Biochemist: The target is Peptidase A2 domain-containing protein.

Its sequence is: MRIQIQNGLPIVSMTLKQDQKSIHLTNVLFDTGCAATVFDTDLLSRIGIQIDFMNGKAKRMYGIGGTSEICYEQIIPNLKIDTIQFTSFPIQLGSIQEPYGFDGILGIDFMLRAKLKADFESLQIFYSS

The starting minibinder is: DRREEARRALRVFRRVVEAYGVSVSDEEAKAALRMPPEEAGDFLAENFGMKRSDVRQLVRAMANNSQFRRFVRLFQ

A model of the two together, with the target as the first chain:
């Protein structure tokens, strides 16, 4: 996985796959300061992932300056992100592309689960073996 | 049982609306579920003081969602 610096921010690309559908996201913010990984609701709907109001949880997330967004946390069974297959992975779904221009925000929860190593000298991210 | 499914749909919908800081009765929730998402959003904003930004987020979350379509069908 390669890091691209865009407007001073570390941006990554990744492919999400569930069942027989996949989507390639090219504008994902790599953010160690974010506790929870978020993907854009409309983008993930293209591969059949919709907000699960029955089993998920709505949470208000606060930004700088007192702004807030409601995100919907849910577990996605059998989600593959790049080369990593998850049997369960809690993610947030929210409207983030329109207000922020990102396809997703990759948080510390994913980084710990995937055992990532980020090298800002080479601008690369490695999955630990 | 369709009646139990309808009760669960009401509980889920009220919980979702509560996340936006709005408390509604079962009858108010039923009324909202019988509306298209944008009308339901206006109903919540006008009658319960839900912020316009929150209304927009809720309407967007409900749009083209298969669970909400099923909820609506339960109250037709």
């Amino acid at each position: 996985m390669r890091i691209q610096i865009q407007n001073g921010l570390p941006i990554v690309s990744m492919t999400l796959k569930q069942d027989q559908k996949s989507i390639h996201l090219t504008n994902v913010l790599f953010d160690t300061g974010c506790a929870a990984t978020v993907f854009d609701t409309d983008l993930l709907s293209r591969i059949g992932i919709q907000i699960d109001f029955m089993n998920g949880k709505a949470k208000r997330m606060y930004g700088i300056g007192g702004t807030s967004e409601i995100c919907y946390e849910q577990i996605i069974p059998n989600l593959k992100i790049d080369t990593i297959q998850f049997t369960s992975f809690p993610i947030q779904l929210g409207s983030i592309q329109e207000p922020y221009g990102f396809d997703g925000i990759l948080g510390i929860d994913f980084m710990l689960r995937a055992k990532l190593k980020a090298d800002f000298e080479s601008l690369q991210i490695f999955y630990s073996s | 049982d369709r009646r139990e499914e309808a009760r669960r749909a009401l509980r889920v919908f009220r919980r979702v609306v509560e996340a936006y800081g709005v408390s509604v009765s079962d009858e108010e929730a039923k009324a909202a579920l019988r509306m298209p998402p944008e009308e339901a959003g206006d109903f919540l904003a006008e009658n319960f003081g839900m912020k316009r930004s929150d209304v927009r987020q809720l309407v967007r979350a409900m749009a083209n969602n298969s669970q909400f379509r099923r909820f609506v069908r339960l109250f037709q």

Structural biologist: All the structures and binding outcomes here are computed predictions, not measurements.

Biochemist: If Lys51Arg were made in the binder, would binding suffer?

Structural biologist: No, it is predicted to hold steady. This loop lysine sits near the target's Arg60, another positive charge, and arginine preserves that pairing. The starting sequence remains the working design.

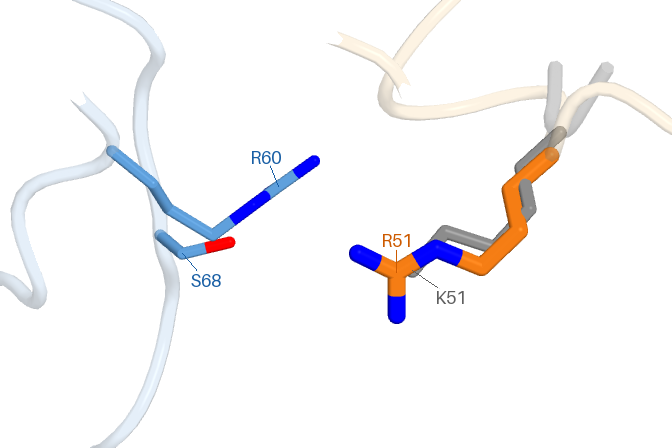
Lys51Arg with target Arg60 and Ser68, showing the old side chain in gray, the new in orange and target residues in blue. Dashes in these pictures mark polar contacts in a single prediction; the text goes by what most predictions agree on, which may be fewer bonds.

Biochemist: Is binding gained or reduced with Ala19Val + Asp54Asn + Asn65Tyr?

Structural biologist: Greatly reduced in the prediction, with no reliable placement of the binder. Originally, Ala19 grazes the target, Asp54 forms a salt bridge with target Arg60, and loop residue Asn65 hydrogen-bonds to the target's Ile51 backbone while resting against its Phe53. Removing the charge or crowding the loop could each be responsible.

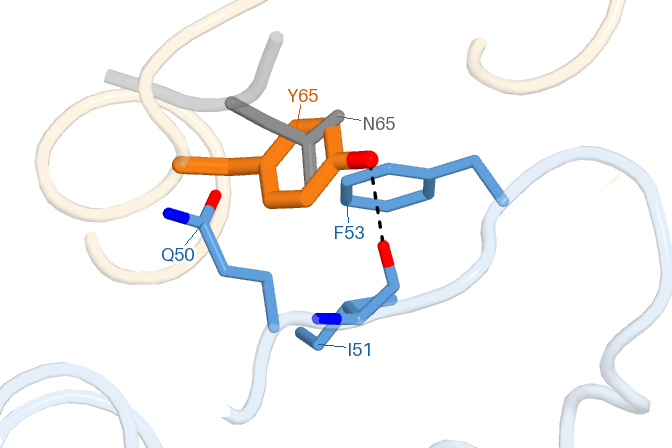
Asn65Tyr with target Gln50, Ile51 and Phe53.

Biochemist: Does Val16Glu strengthen binding?

Structural biologist: No, predicted binding gets much weaker. Val16, in helix 1, lies against the target's Phe53. The variant has no trustworthy pose, but a likely explanation is the cost of pulling a charged carboxylate out of water to face a hydrophobic ring.

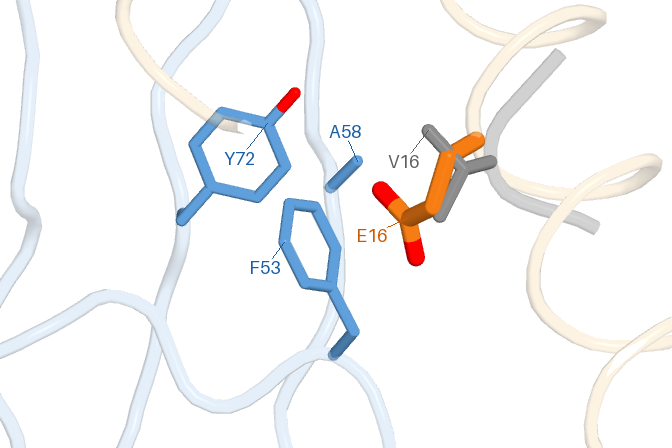
Val16Glu with target Phe53, Ala58 and Tyr72.

Biochemist: Would binding suffer with Val16Ala + Tyr20Phe + Asn64Ser?

Structural biologist: Yes, predicted binding suffers badly, and the pose becomes uncertain. Alanine offers target Phe53 less surface, and phenylalanine lacks the hydroxyl through which Tyr20 bonds to target Tyr72. Asn64 bonds to target Gln50 through its backbone, which serine could also do, but the effects cannot be separated.

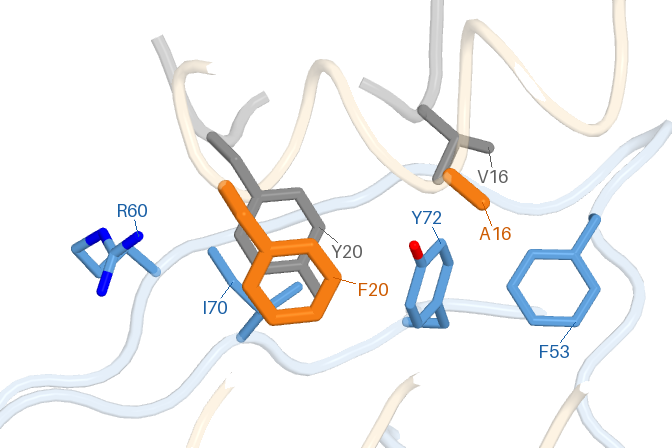
Tyr20Phe and Val16Ala with target Phe53, Arg60, Ile70 and Tyr72.

Biochemist: Is binding gained or reduced with Ser66Asp?

Structural biologist: Gained, according to the prediction. In helix 5, Ser66 hydrogen-bonds to target Gln50 through both backbone and side chain. Aspartate keeps the backbone bond and leans against Gln50. That exchange does not obviously explain the gain, though aspartate often stabilizes the start of a helix and may do so here. Ser66Asp joins the working design.

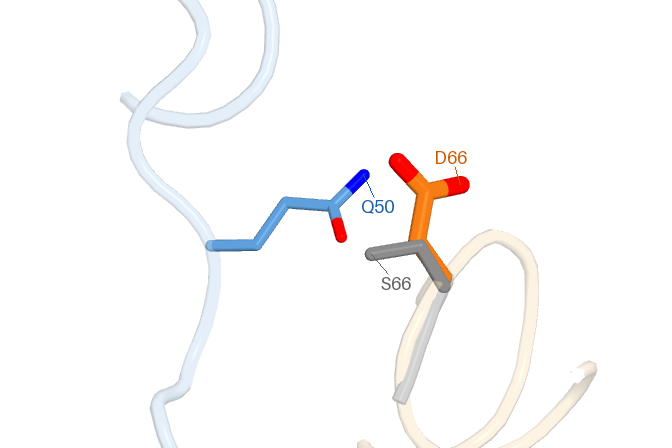
Ser66Asp with target Gln50.

Biochemist: Does Arg8Gln strengthen binding?

Structural biologist: No, computed binding stays about the same. Either side chain reaches from helix 1 to target Met54, suggesting that this contact needs no positive charge. The working design keeps Arg8.

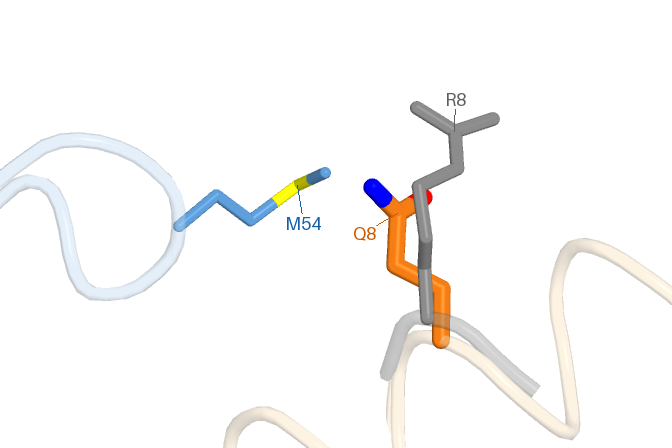
Arg8Gln with target Met54.

Biochemist: If Tyr20Arg + Ala61Gln + Phe68Met were made, would binding suffer?

Structural biologist: No, it is actually predicted to improve. Arg20 preserves the tyrosine's contact with target Ile70 and hydrogen bond to target Tyr72. In helix 4, Ala61 touches that same Tyr72, whereas Gln61 meets target Phe53. In helix 5, flexible Met68 settles against Phe53, which Phe68 only brushes. Closer packing around that ring plausibly helps, although no single mutation can take the credit. All three enter the working design.

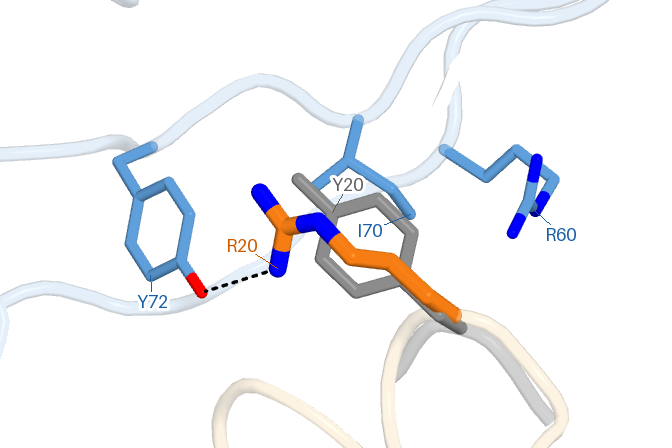
Tyr20Arg with target Arg60, Ile70 and Tyr72.

Biochemist: Is binding gained or reduced with Asp54Phe + Arg60His + Asn65His?

Structural biologist: Sharply reduced, with no dependable complex predicted. Asp54 now makes little contact, but the binder's Arg60, in helix 4, forms salt bridges with target Asp42 and Glu98. Shorter, mostly neutral histidine probably cannot replace those, and at position 65 its ring may disturb the bond to the target's Ile51 backbone.

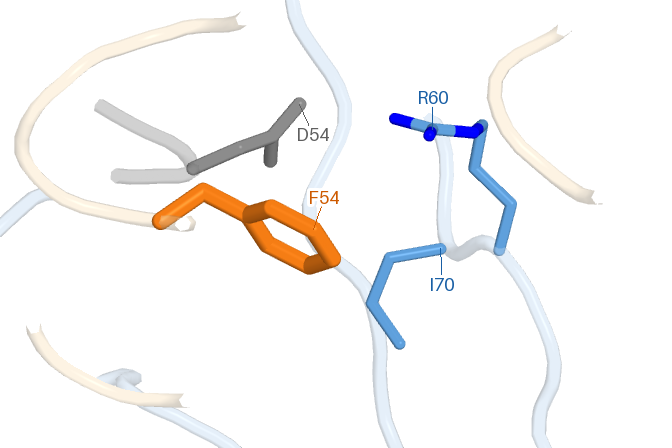
Asp54Phe, laid onto the earlier design's pose, with target Arg60 and Ile70.

Biochemist: Does Lys51Arg strengthen binding in the current working design?

Structural biologist: No, modelled binding stays about the same. Lys51 has no persistent contact here. Arginine hydrogen-bonds to target Ser68, and binder Gln57 gains a bond to target Ser95, but the arginine also approaches the target's positive Arg60. These effects may cancel, and Lys51 stays.

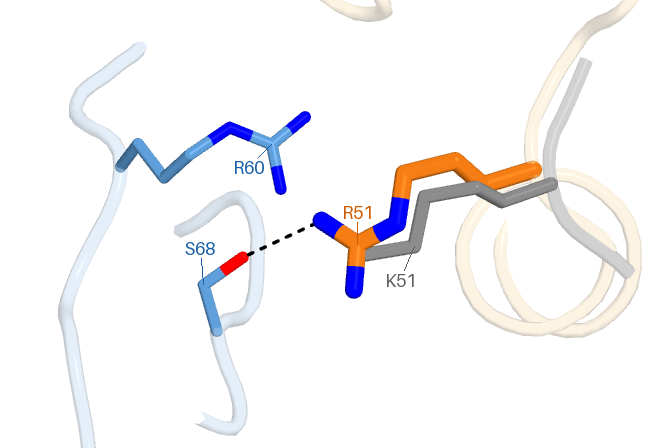
Lys51Arg with target Arg60 and Ser68.

Biochemist: If Gln67Asn were made, would binding suffer?

Structural biologist: Yes, a large loss is predicted. From helix 5, Gln67 lies against target Asp52 and Met54, hydrogen-bonding to Asp52 and to the backbone of Phe53 and Met54. Asparagine holds none of these contacts steadily, and binder Arg60 also loses its salt bridge to target Asp42. The amide is the same but the side chain is one carbon shorter, so reach appears decisive.

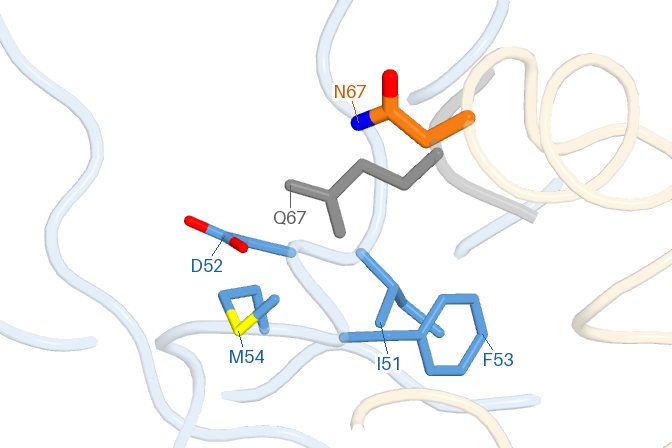
Gln67Asn with target Ile51, Asp52, Phe53 and Met54.

Biochemist: Is binding gained or reduced with Glu38Gln?

Structural biologist: Neither; the prediction is essentially unchanged. This helix 3 position makes no lasting target contact with or without its charge. The working design keeps Glu38.

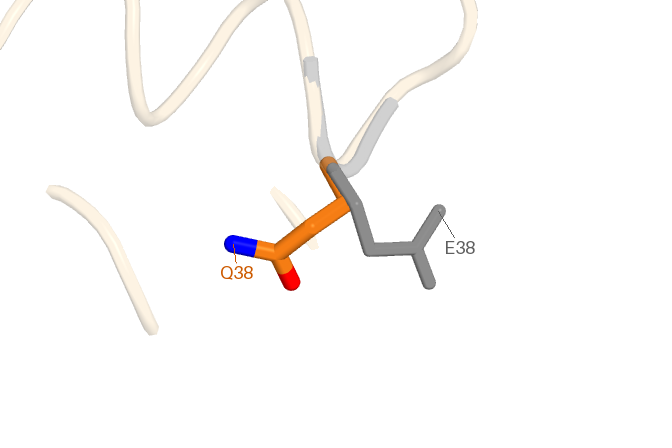
Glu38Gln, with no target residue near enough to draw.

Biochemist: Does Val16Arg + Gln57Ala + Phe71Leu strengthen binding?

Structural biologist: No, predicted binding gets far weaker, and the binder has no convincing placement. Arginine puts a long, charged group where Val16 meets target Phe53, and leucine may fall short of target Met54, which Phe71 reaches from helix 5. Gln57 only skims the target, so the other mutations seem likelier causes.

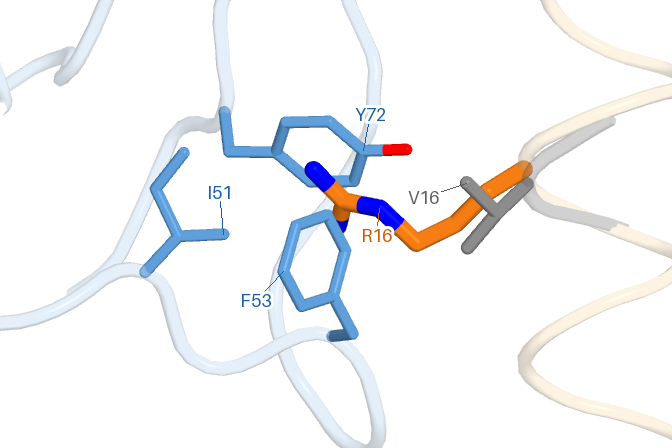
Val16Arg, laid onto the earlier design's pose, with target Ile51, Phe53 and Tyr72.

Biochemist: Would binding suffer with Arg15Asn + Val16Trp + Arg60Glu?

Structural biologist: Yes, heavily, in the prediction. Arg15, in helix 1, hydrogen-bonds to the backbone of target Phe53 and Met54, and asparagine loses that hold. Glu60 replaces the salt bridges with a negative charge near target Asp42. Trp16 still touches Phe53 and adds target Tyr72, but its bulk may shift the helix: binder Ala19 now meets target Ile70, while binder Val12 leaves Met54 and binder Arg20 loses its bond to Tyr72.

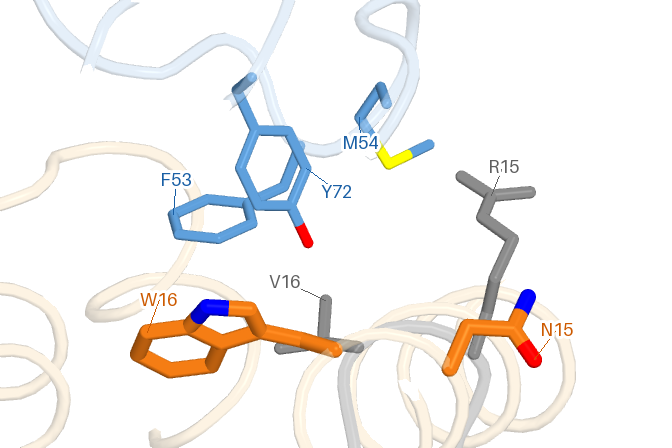
Val16Trp and Arg15Asn with target Phe53, Met54 and Tyr72.

Biochemist: Is binding gained or reduced with Arg15Ile + Arg20Tyr + Asn65Gln?

Structural biologist: Predicted binding is much reduced, leaving the pose unresolved. Isoleucine cannot supply Arg15's side-chain hydrogen bonds, and glutamine may overshoot the target's Ile51 backbone, where Asn65 bonds. Tyr20 makes the same contacts as arginine in earlier designs, so it seems less suspect.

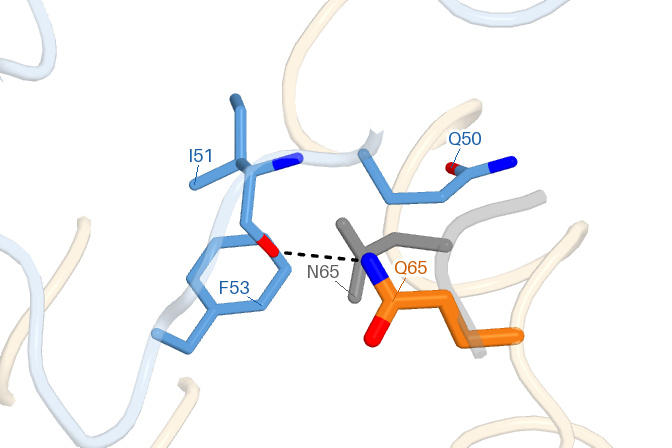
Asn65Gln with target Gln50, Ile51 and Phe53.

Biochemist: Does Arg15Gln + Arg56Lys + Arg60Ile strengthen binding?

Structural biologist: No, computed binding gets much weaker, without a reliable pose. Lysine keeps the charge that Arg56 pairs with target Glu98, but isoleucine cannot replace binder Arg60's salt bridges. Gln15 may also be too short to reach the target's backbone.

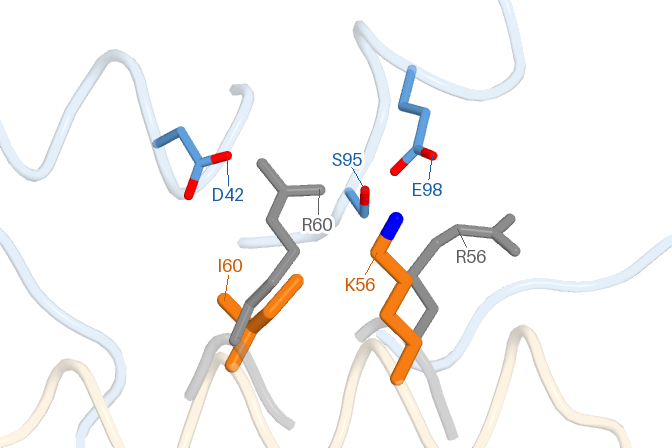
Arg60Ile and Arg56Lys, laid onto the earlier design's pose, with target Asp42, Ser95 and Glu98.

Biochemist: If Arg15Leu + Gln61Ile + Phe71Leu were made, would binding suffer?

Structural biologist: Yes, it is expected to suffer greatly. Ile61 maintains glutamine's contact with target Phe53, but Leu15 gives up the hydrogen bonds to the target's backbone, and Leu71 no longer rests on target Met54. Either loss could account for the drop.

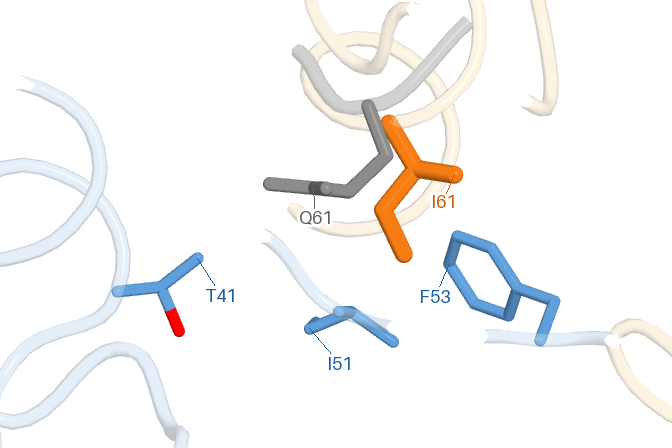
Gln61Ile with target Thr41, Ile51 and Phe53.

Biochemist: Is binding gained or reduced with Arg60Asn + Gln61Ile + Phe71Val?

Structural biologist: Reduced, by a wide predicted margin. Asn60 loses the salt bridges, Ile61 only grazes target Phe53, and Val71 leaves target Met54. Elsewhere, binder Arg11 and Arg15 meet Met54 in place of Arg8, while binder Arg20 and Asn64 lose their hydrogen bonds. The new contacts apparently cannot compensate.

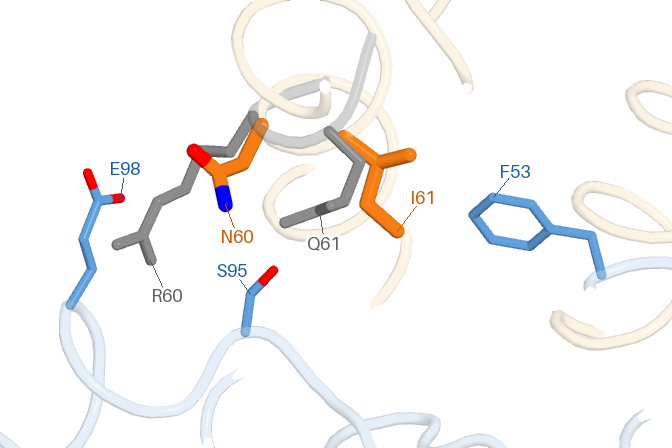
Arg60Asn and Gln61Ile, with the old binder laid onto the new pose, beside target Phe53, Ser95 and Glu98.

Biochemist: Does Ala6Gln strengthen binding?

Structural biologist: No, predicted binding stays about the same. Neither residue at this helix 1 position engages the target steadily. Binder Gln57 gains contact with target Glu69, and Gln61 with target Ile51 and Ile70, without evident benefit. Ala6 stays.

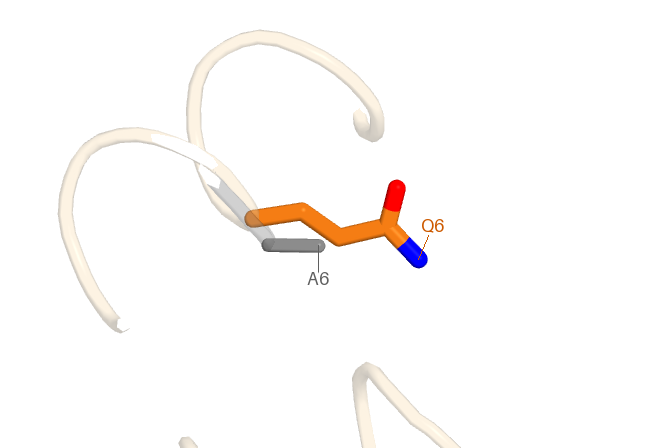
Ala6Gln, with no target residue near enough to draw.

Biochemist: If Asn65Lys were made, would binding suffer?

Structural biologist: Yes, predicted binding falls steeply, and no credible pose emerges. Asparagine's compact amide bonds to the target's Ile51 backbone right beside Phe53. Lysine is longer and charged, and probably suits neither that geometry nor the neighbouring ring.

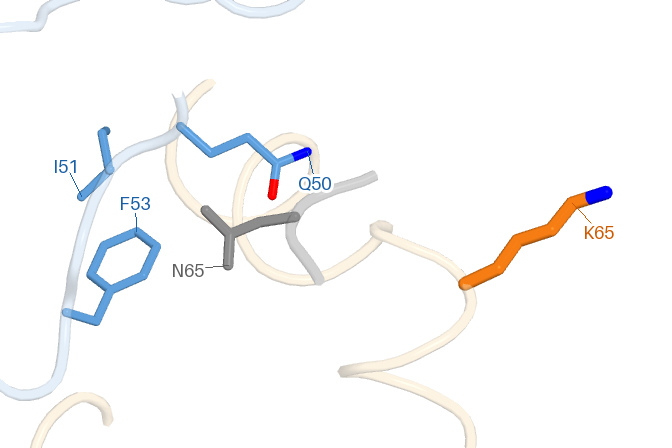
Asn65Lys, laid onto the earlier design's pose, with target Gln50, Ile51 and Phe53.

Biochemist: Which design is best overall?

Structural biologist: The one carrying Tyr20Arg + Ala61Gln + Ser66Asp + Phe68Met. It is predicted to bind far better than the starting design, with a confidently modelled interface.

Its sequence is: DRREEARRALRVFRRVVEARGVSVSDEEAKAALRMPPEEAGDFLAENFGMKRSDVRQLVRQMANNDQMRRFVRLFQ

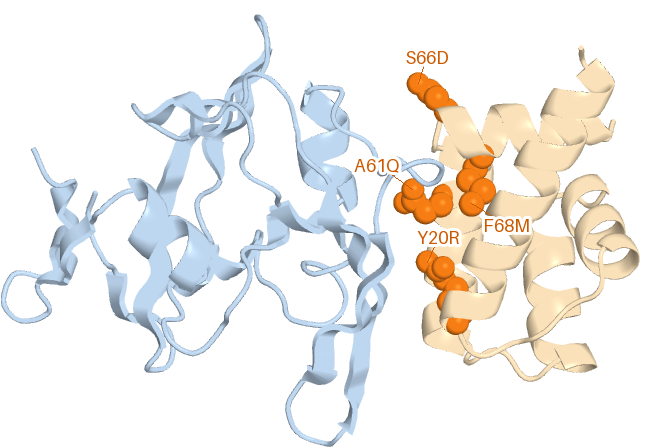
The final complex, with the target pale blue, the binder pale orange and side chains that differ from the start as orange spheres.

Biochemist: What does this target want from a binder?

Structural biologist: The predictions favor close packing around target Phe53 and Met54, supplied by binder Val12, Val16, Gln61, Met68 and Phe71. They also favor hydrogen-bonding side chains of suitable length along the target's Ile51 to Met54 backbone: Arg15, Asn65 and Gln67. Around that core, the binder's positive Arg56 and Arg60 face the acidic patch of target Asp42 and Glu98, Arg20 engages target Ile70 and Tyr72, and Asp66 is preferred over serine beside target Gln50.

The clearest things to avoid, each shown by a single mutation, are a negative charge at binder position 16, lysine at 65 and a shorter amide at 67. Replacing binder Arg15, Arg60 or Phe71 also accompanies large predicted losses, though always alongside other mutations, so the predictions favor keeping those side chains with less certainty about each one's share.